# Side-chain substitutions in a nanobody against a Pseudomonas DUF2188 protein

A surface that mixes small aliphatic side chains with histidines and carboxylates poses a chemical problem: a binder must cover the nonpolar groups without stranding the polar ones away from water. Such a site, formed by strands and loops of a Pseudomonas DUF2188 domain-containing protein, was the target for a nanobody (VHH). All structures and binding effects described here were inferred by computation, not observed experimentally.

Target sequence: MSNYHVVPVGLHWELHIEGSNEALIKADTRLEVVSQLSVFMKRKAGSVKIHTRDDRLEEQRLYTGIDPTGFDQ

Starting nanobody: QVQLQESGGGLVQAGGSLRLSCAASGRISDFNTVGWYRQAPGKERELVATIFQSGSGEYADSVRGRFTIARDNAKNTVYLQMNSLNPEDTAVYYCNADKRNVISYDRYNYWGQGTQVTVSS

Structure prediction before any mutation:
């Protein structure tokens, strides 16, 4: 199970996986990154921790990786 | 613990230039970002320019084309070259260094004490 973070980076926002500083998603706003999560996490199991602008945990979303019978979407 | 010290501020006439320096007590290349913020009286602190670990820079729209950020790893120093200054650039400028531990995902964030830039008309 992988842990992901949506974090502010400079003047934009990025999705990272723990253990890497690579931007898996990069966008100008947090909403733009978050809006891409359902597609990005399709068939992936893990958690996504969404941070505030001042880098505190605001929300955590769990993804099961289970296609169409999943209840937790 | 990392300490950051800004220098290079002062009084300058509109249209002039200044170069700010941010010297770090630790290895500056270890940070994910090093950036410059500014705060004018009665306003919130705003990000002006950021240099990434790769060496690429990113700028606020209000300074794009006028300001350039650069890093000298050997001197553990980040510079902000400010050209074509106008009175709206008057503020205290702060250096900020930010690192995220990729394993624990803890954030380490350090600020300097600031240097005053005053642009007269």
């Amino acid at each position: 199970m992988s842990n992901y973070h949506v974090v502010p980076v400079g003047l934009h926002w990025e999705l990272h996986i723990e253990g890497s500083n690579e931007a898996l998603i990069k966008a100008d706003t947090r909403l733009e990154v978050v809006s891409q999560l359902s597609v990005f996490m399709k068939r992936k199991a893990g958690s996504v921790k969404i941070h505030t602008r001042d880098d505190r945990l605001e929300e955590q979303r769990l993804y099961t990786g289970i296609d169409p019978t999943g209840f937790d979407q | 613990q990392v300490q950051l010290q800004e220098s290079g501020g002062g009084l300058v006439q509109a249209g002039g230039s200044l170069r700010l320096s941010c010297a770090a007590s630790g290895r500056i290349s270890d940070f994910n970002t090093v950036g410059w913020y500014r705060q004018a009286p009665g306003k919130e602190r705003e990000l002006v320019a950021t240099i990434f670990q790769s060496g690429s820079g990113e700028y606020a729209d209000s300074v794009r084309g006028r300001f350039t950020i650069a890093r000298d790893n050997a001197k553990n120093t980040v510079y902000l070259q400010m050209n074509s200054l106008n009175p709206e650039d008057t503020a205290v400028y702060y250096c900020n260094a930010d690192k995220r531990n990729v394993i624990s995902y803890d954030r380490y964030n350090y600020w300097g004490q600031g240097t005053q830039v005053t642009v007269s008309s």

Numbering is sequential along each chain and follows no antibody scheme. Every mutation was made in the nanobody, and each mutant was compared with the parent sequence, meaning the best design at that point.

## p.Asn32Gly/p.Tyr105Leu

Grafting p.Asn32Gly/p.Tyr105Leu onto the starting nanobody loosened its predicted grip on the target. The mutations removed an amide from CDR1 and an aromatic ring from CDR3. Neither design could be placed reliably on the target, so contacts offered no explanation.

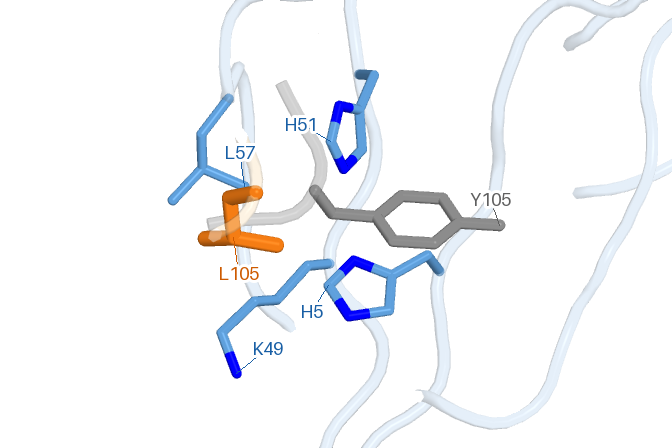
Binder p.Tyr105Leu (old side chain gray, new orange) near target His5, Lys49, His51 and Leu57 (blue), with the old binder laid onto the new pose. Dashes in these pictures mark polar contacts in a single prediction; the text follows the consensus of the predictions, so the two can differ.

## p.Ile103Gln/p.Tyr105Phe

The CDR3 pair p.Ile103Gln/p.Tyr105Phe strengthened predicted binding and was carried forward. A defined pose emerged, with Phe105 against target His5, Val7, His16 and Glu18, while Gln103 only grazed target Glu18 and Gly19. Losing the hydroxyl may have made the ring easier to bury, although neither mutation was tested alone.

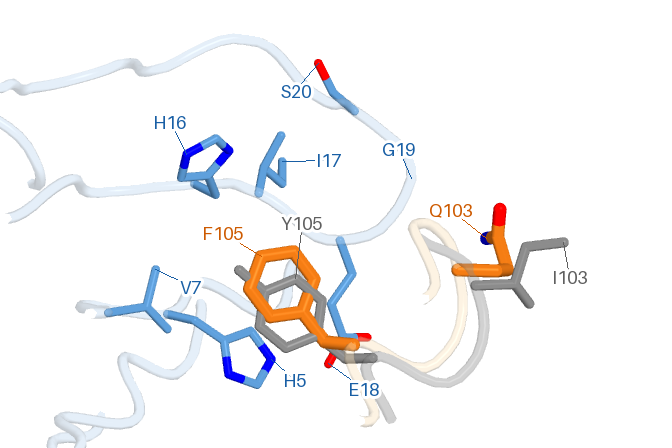
Binder p.Ile103Gln/p.Tyr105Phe with target His5, Val7, His16, Glu18 and Gly19.

## p.Arg100Asn/p.Phe105Leu

The p.Arg100Asn/p.Phe105Leu mutant was predicted to be far less able to bind. In the parent sequence, CDR3 Arg100 lay against target Val7 and formed a salt bridge with target Asp55, which a short, neutral asparagine could not reproduce. With the Phe105 ring also gone, no dependable pose remained.

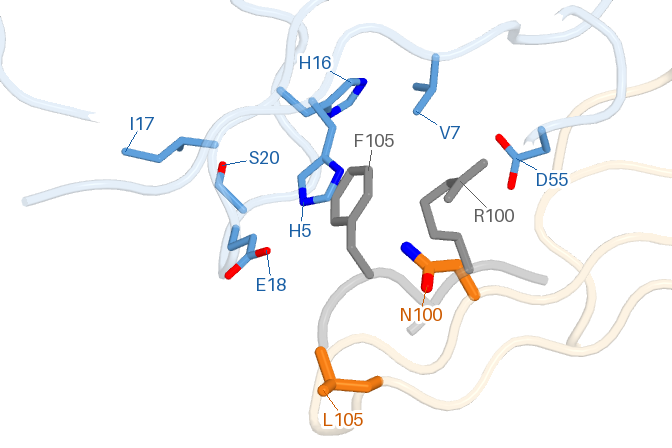
Binder p.Arg100Asn/p.Phe105Leu laid onto the earlier pose, with target His5, Val7, His16, Glu18 and Asp55.

## p.Ser104Thr/p.Arg107Lys

With p.Ser104Thr/p.Arg107Lys, modelled engagement intensified, and this mutant became the parent sequence. Both CDR3 changes were conservative: Thr104 brushed target Glu18 as serine had, and Lys107 rested on target Asp55 as arginine had. Binder Val102 lost its packing with target Ser20, so the contacts did not account for the gain.

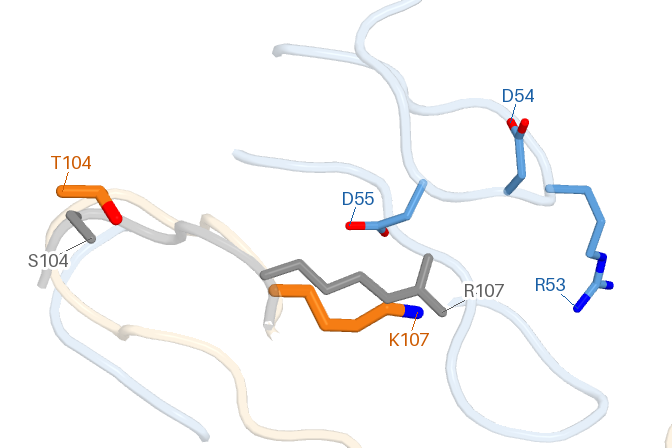
Binder p.Ser104Thr/p.Arg107Lys with target Arg53, Asp54 and Asp55.

## p.Glu58Met/p.Phe105Leu

The computed verdict on p.Glu58Met/p.Phe105Leu was greatly worsened binding. CDR2 Glu58 had packed against target Leu11 and hydrogen-bonded to its backbone and to target His12. Methionine is a poor substitute for such an acceptor, and leucine lacks the flat face of Phe105. Either loss could explain why the pose became uncertain.

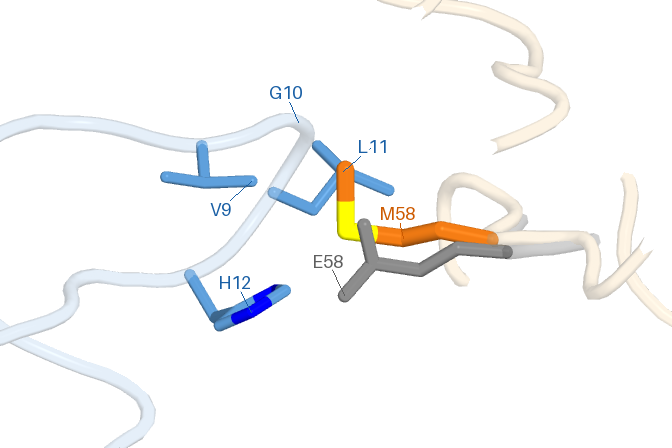
Binder p.Glu58Met laid onto the earlier pose, with target Val9, Gly10, Leu11 and His12.

## p.Phe105Tyr/p.Lys107Arg

Introducing p.Phe105Tyr/p.Lys107Arg loosened the predicted grip sharply. Tyr105 kept the ring's packing and added a hydrogen bond to target His16, while Arg107 gained a salt bridge to target Asp55 and a hydrogen bond to the backbone of target Arg53. However, binder Phe52 came away from target His12. The new polar bonds may not have repaid that loss and the cost of desolvating a hydroxyl.

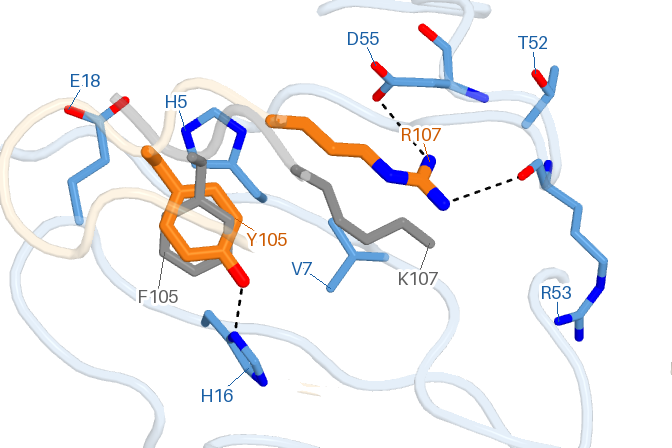
Binder p.Phe105Tyr/p.Lys107Arg with target His5, His16, Arg53 and Asp55.

## p.Val102Ser/p.Phe105Gln

In CDR3, p.Val102Ser/p.Phe105Gln greatly weakened predicted binding. Val102 had sat against target Gly19, their backbones joined by a hydrogen bond. Serine could in principle keep that bond, but the mutant had no reliable placement, perhaps because both nonpolar side chains had become polar.

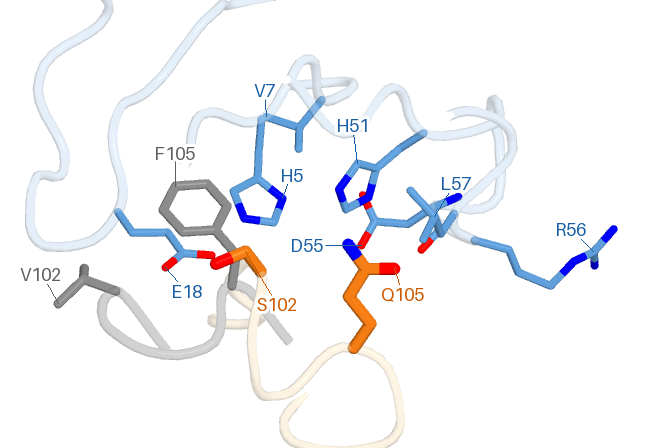
Binder p.Val102Ser/p.Phe105Gln laid onto the earlier pose, with target His5, Val7, Glu18 and His51.

## p.Thr33Ile/p.Lys107Tyr

The p.Thr33Ile/p.Lys107Tyr mutations were expected to leave the nanobody much less able to bind. CDR1 Thr33 had only skimmed target Val9, and Lys107 had placed a positive charge beside target Asp55. Added bulk or the lost charge may have left the mutant without a settled pose.

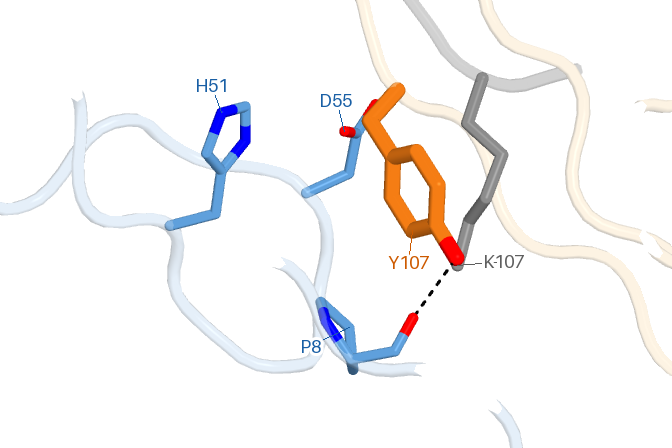
Binder p.Lys107Tyr with target Pro8, His51 and Asp55.

## p.Thr33Asn/p.Glu58Gln

Predicted engagement faded steeply with p.Thr33Asn/p.Glu58Gln, and the pose was no longer trustworthy. Glutamine kept the shape of Glu58 but not its charge, which may have mattered for hydrogen bonding to target Leu11 and His12. The replacement of Thr33, near target Val9, could also have contributed.

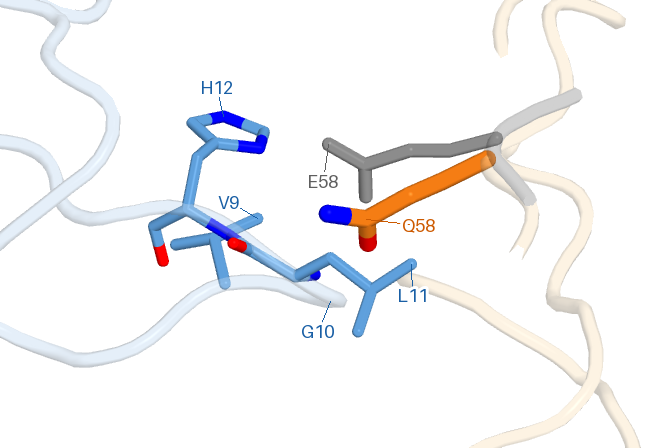
Binder p.Glu58Gln laid onto the earlier pose, with target Val9, Gly10, Leu11 and His12.

## p.Phe52Leu/p.Lys107Arg

For p.Phe52Leu/p.Lys107Arg, the computed verdict was worsened binding. CDR2 Phe52 had covered target Val9 and His12, which the smaller leucine scarcely reached. Arg107 leaned on target Asp55 as lysine had, making the missing ring the likelier cause.

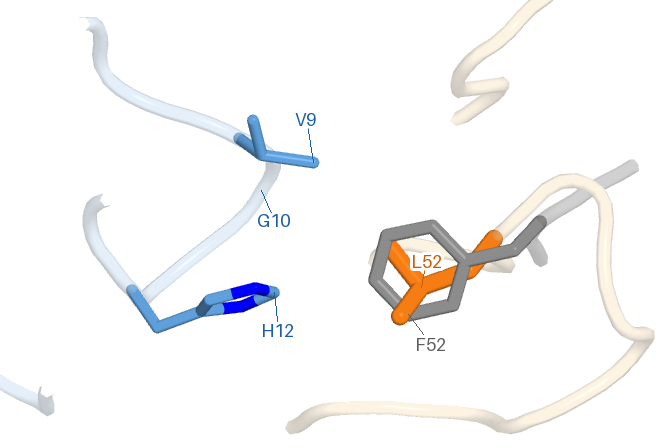
Binder p.Phe52Leu with target Val9, Gly10 and His12.

## p.Asn32Gly/p.Tyr59Thr

Grafting p.Asn32Gly/p.Tyr59Thr onto the parent sequence greatly loosened its modelled grip. Gly32 gave up a faint contact with target Asn21, and CDR2 Thr59 grazed target Leu11 as tyrosine had. Neighbouring binder Glu58 stopped packing against that leucine, suggesting an indirect effect, although these small changes hardly explained so large a decline.

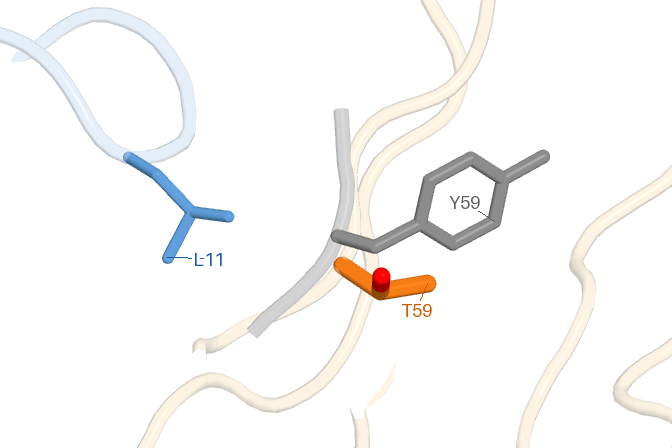
Binder p.Tyr59Thr with target Leu11.

## p.Val102Thr/p.Phe105Tyr

The hydroxyl-adding pair p.Val102Thr/p.Phe105Tyr severely weakened predicted binding. Both residues roughly kept their shapes, yet no credible pose was found. Extra polarity may have been costly where Val102 had met target Gly19, or where Phe105 had covered the patch around target Val7 and His16.

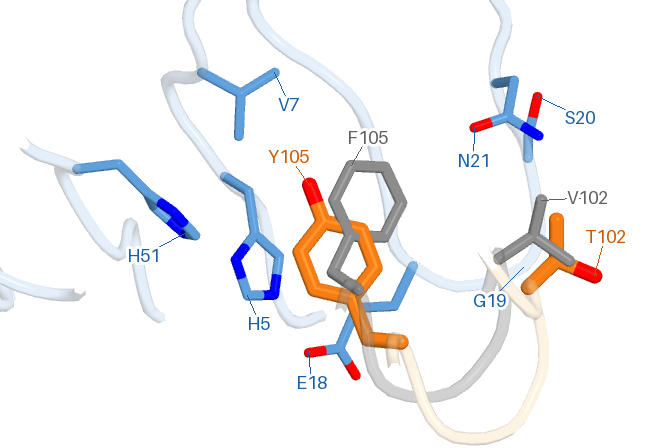
Binder p.Val102Thr/p.Phe105Tyr with target His5, Val7, Glu18 and Gly19.

## p.Asn32Lys/p.Arg100Leu

The p.Asn32Lys/p.Arg100Leu mutant was computed to be far less able to bind and could not be positioned with confidence. Leucine might have replaced the packing of Arg100 on target Val7, but not its salt bridge to target Asp55. Lys32 also put a long, charged side chain where asparagine had lightly touched target Asn21.

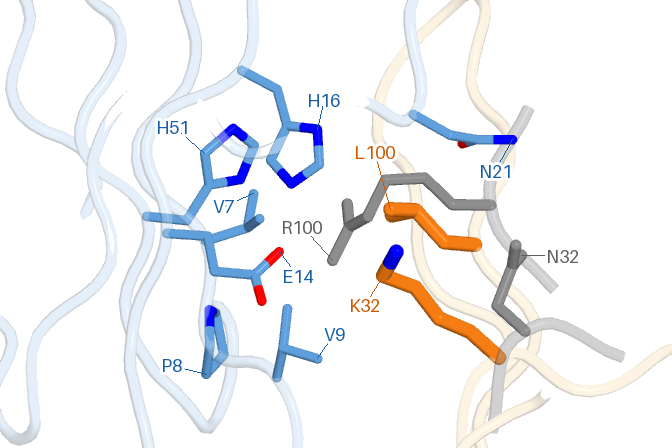
Binder p.Asn32Lys/p.Arg100Leu with target Val7, Val9, Glu14, His16 and Asn21.

## p.Thr104His/p.Phe105Ser

With p.Thr104His/p.Phe105Ser, modelled engagement fell away sharply, leaving no well-defined pose. Thr104 had made only marginal contact with target Glu18, whereas Phe105 had spanned target His5, Val7, His16 and Glu18. Serine was probably too small and polar to cover that surface, though an effect of His104 could not be excluded.

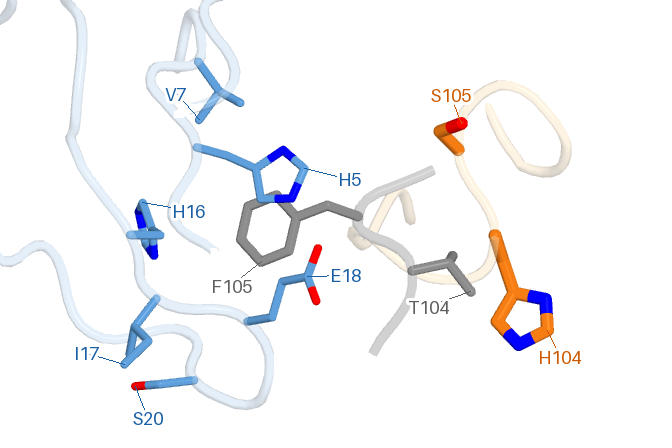
Binder p.Thr104His/p.Phe105Ser laid onto the earlier pose, with target His5, Val7, His16 and Glu18.

## p.Asp98Val/p.Val102Tyr

The computed verdict on p.Asp98Val/p.Val102Tyr was improved binding, and both mutations entered the parent sequence. Tyr102 preserved the backbone hydrogen bond to target Gly19 and traded packing on that glycine for broader contact with target His16, Ser20 and Asn21. The ring's reach plausibly helped. CDR3 position 98 made no persistent target contact before or after, but might have influenced the loop's shape.

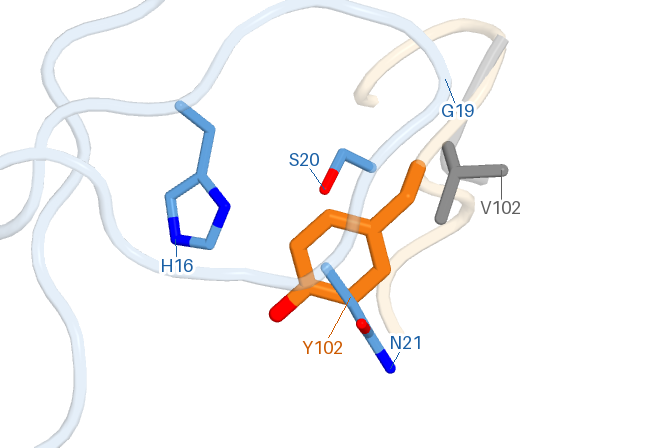
Binder p.Val102Tyr with target His16, Gly19, Ser20 and Asn21.

## p.Thr33Ile/p.Phe105Leu

Adding p.Thr33Ile/p.Phe105Leu greatly loosened the predicted grip. In the updated parent sequence, Phe105 lay on target His5, His16 and Glu18, and Thr33 just reached target Val9. The mutant had no convincing pose, like earlier mutants carrying either change; branched leucine may have fitted the histidines less well than a planar ring.

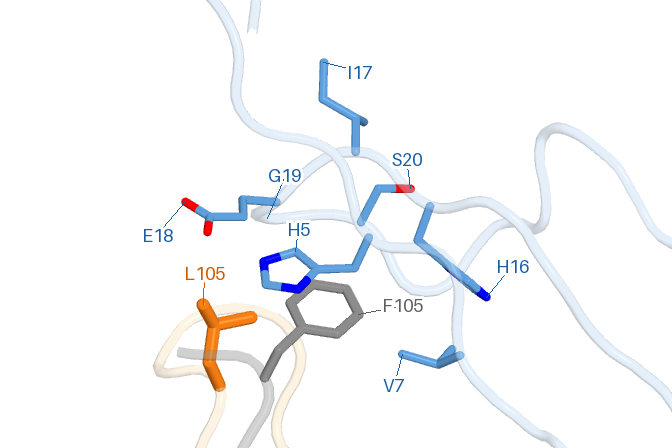
Binder p.Phe105Leu laid onto the earlier pose, with target His5, Val7, His16 and Glu18.

## p.Tyr102Gln/p.Gln103Tyr

The neighbour swap p.Tyr102Gln/p.Gln103Tyr made predicted binding much weaker. Gln102 kept the backbone bond to target Gly19 and hydrogen-bonded to target Asn21, both new residues packed against target Gly19, and binder Lys107 gained a salt bridge to target Asp55. These additions apparently did not offset the lost ring contacts with target His16, Ser20 and Asn21.

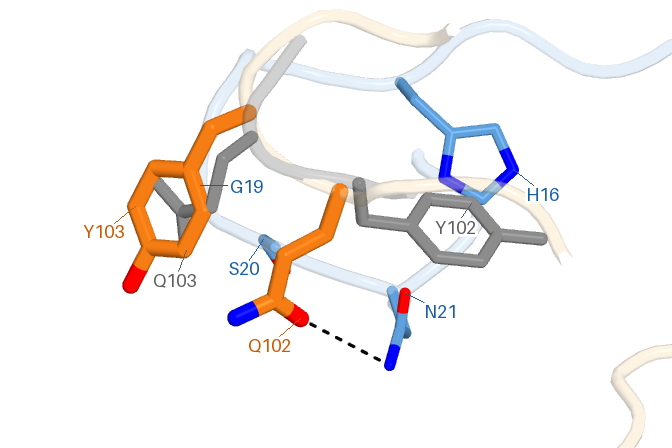
Binder p.Tyr102Gln/p.Gln103Tyr with target His16, Gly19, Ser20 and Asn21.

## p.Tyr102Phe/p.Phe105Met

The p.Tyr102Phe/p.Phe105Met mutations were predicted to leave the nanobody far less able to bind, with its placement unresolved. Flexible methionine replaced the rigid ring on target His5, His16 and Glu18, while the ring beside target Ser20 and Asn21 lost its hydroxyl. The value of that hydroxyl could not be judged separately.

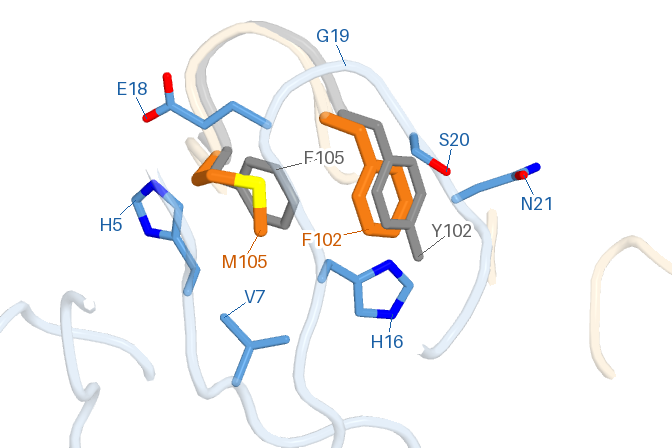
Binder p.Tyr102Phe/p.Phe105Met with target His5, His16, Glu18, Ser20 and Asn21.

## p.Thr33Ser/p.Lys107Arg

Predicted engagement intensified with p.Thr33Ser/p.Lys107Arg, and both mutations were kept. Ser33 gave up the slight contact with target Val9. Arg107 retained the packing on target Asp55 and added a salt bridge to it and a hydrogen bond to the backbone of target Asp54. A guanidinium group suits such an acidic loop, but the same mutation had appeared in poorer mutants, so any benefit probably depended on context.

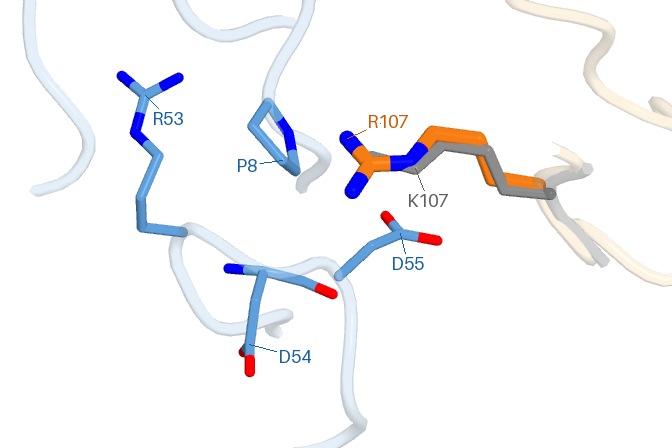
Binder p.Lys107Arg with target Pro8, Arg53, Asp54 and Asp55.

## Accumulated mutations: p.Thr33Ser/p.Asp98Val/p.Val102Tyr/p.Ile103Gln/p.Ser104Thr/p.Tyr105Phe

The best design overall carried these six mutations, with position 107 back at its original arginine. It had a confidently modelled interface and was predicted to bind far better than the starting nanobody.

Final nanobody: QVQLQESGGGLVQAGGSLRLSCAASGRISDFNSVGWYRQAPGKERELVATIFQSGSGEYADSVRGRFTIARDNAKNTVYLQMNSLNPEDTAVYYCNAVKRNYQTFDRYNYWGQGTQVTVSS

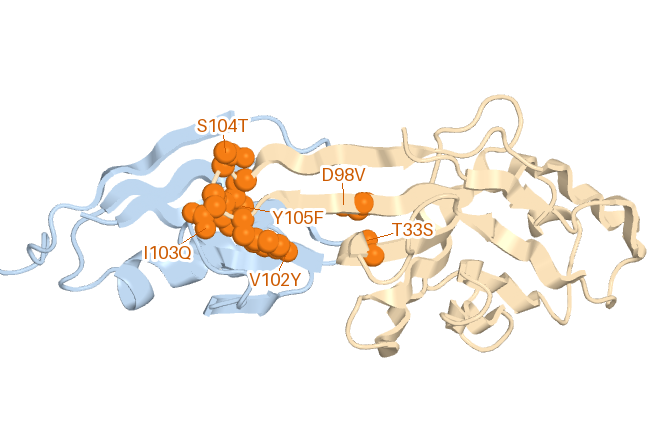
The whole final complex, with the target pale blue, the binder pale orange and the side chains that differ from the start as orange spheres.

## What the target wanted from a binder

The predictions favored aromatic residues in CDR3: Phe105 against target His5, His16 and Glu18, and Tyr102 against target His16, Ser20 and Asn21, with its backbone bonded to target Gly19. They also favored positive charge toward target Asp55, supplied by Arg100 and Arg107, although lysine served at 107 in some improved designs. Outside CDR3, the modelled interface rested on aromatic Phe52 over target Val9 and His12, the Glu58 carboxylate at target Leu11 and His12, and the never-mutated framework Leu47 against target Gly10 and Leu11.

The predictions disfavored every mutant that replaced Phe105, even with tyrosine, as well as those that neutralized Arg100 or Glu58, shrank Phe52, put isoleucine or asparagine at binder position 33, or moved the Tyr102 ring along the loop. Because mutations always came in pairs, these preferences remained inferences, best supported at position 105. Overall, the predictions favored keeping the aromatic packing intact over trading it for additional hydrogen bonds or salt bridges.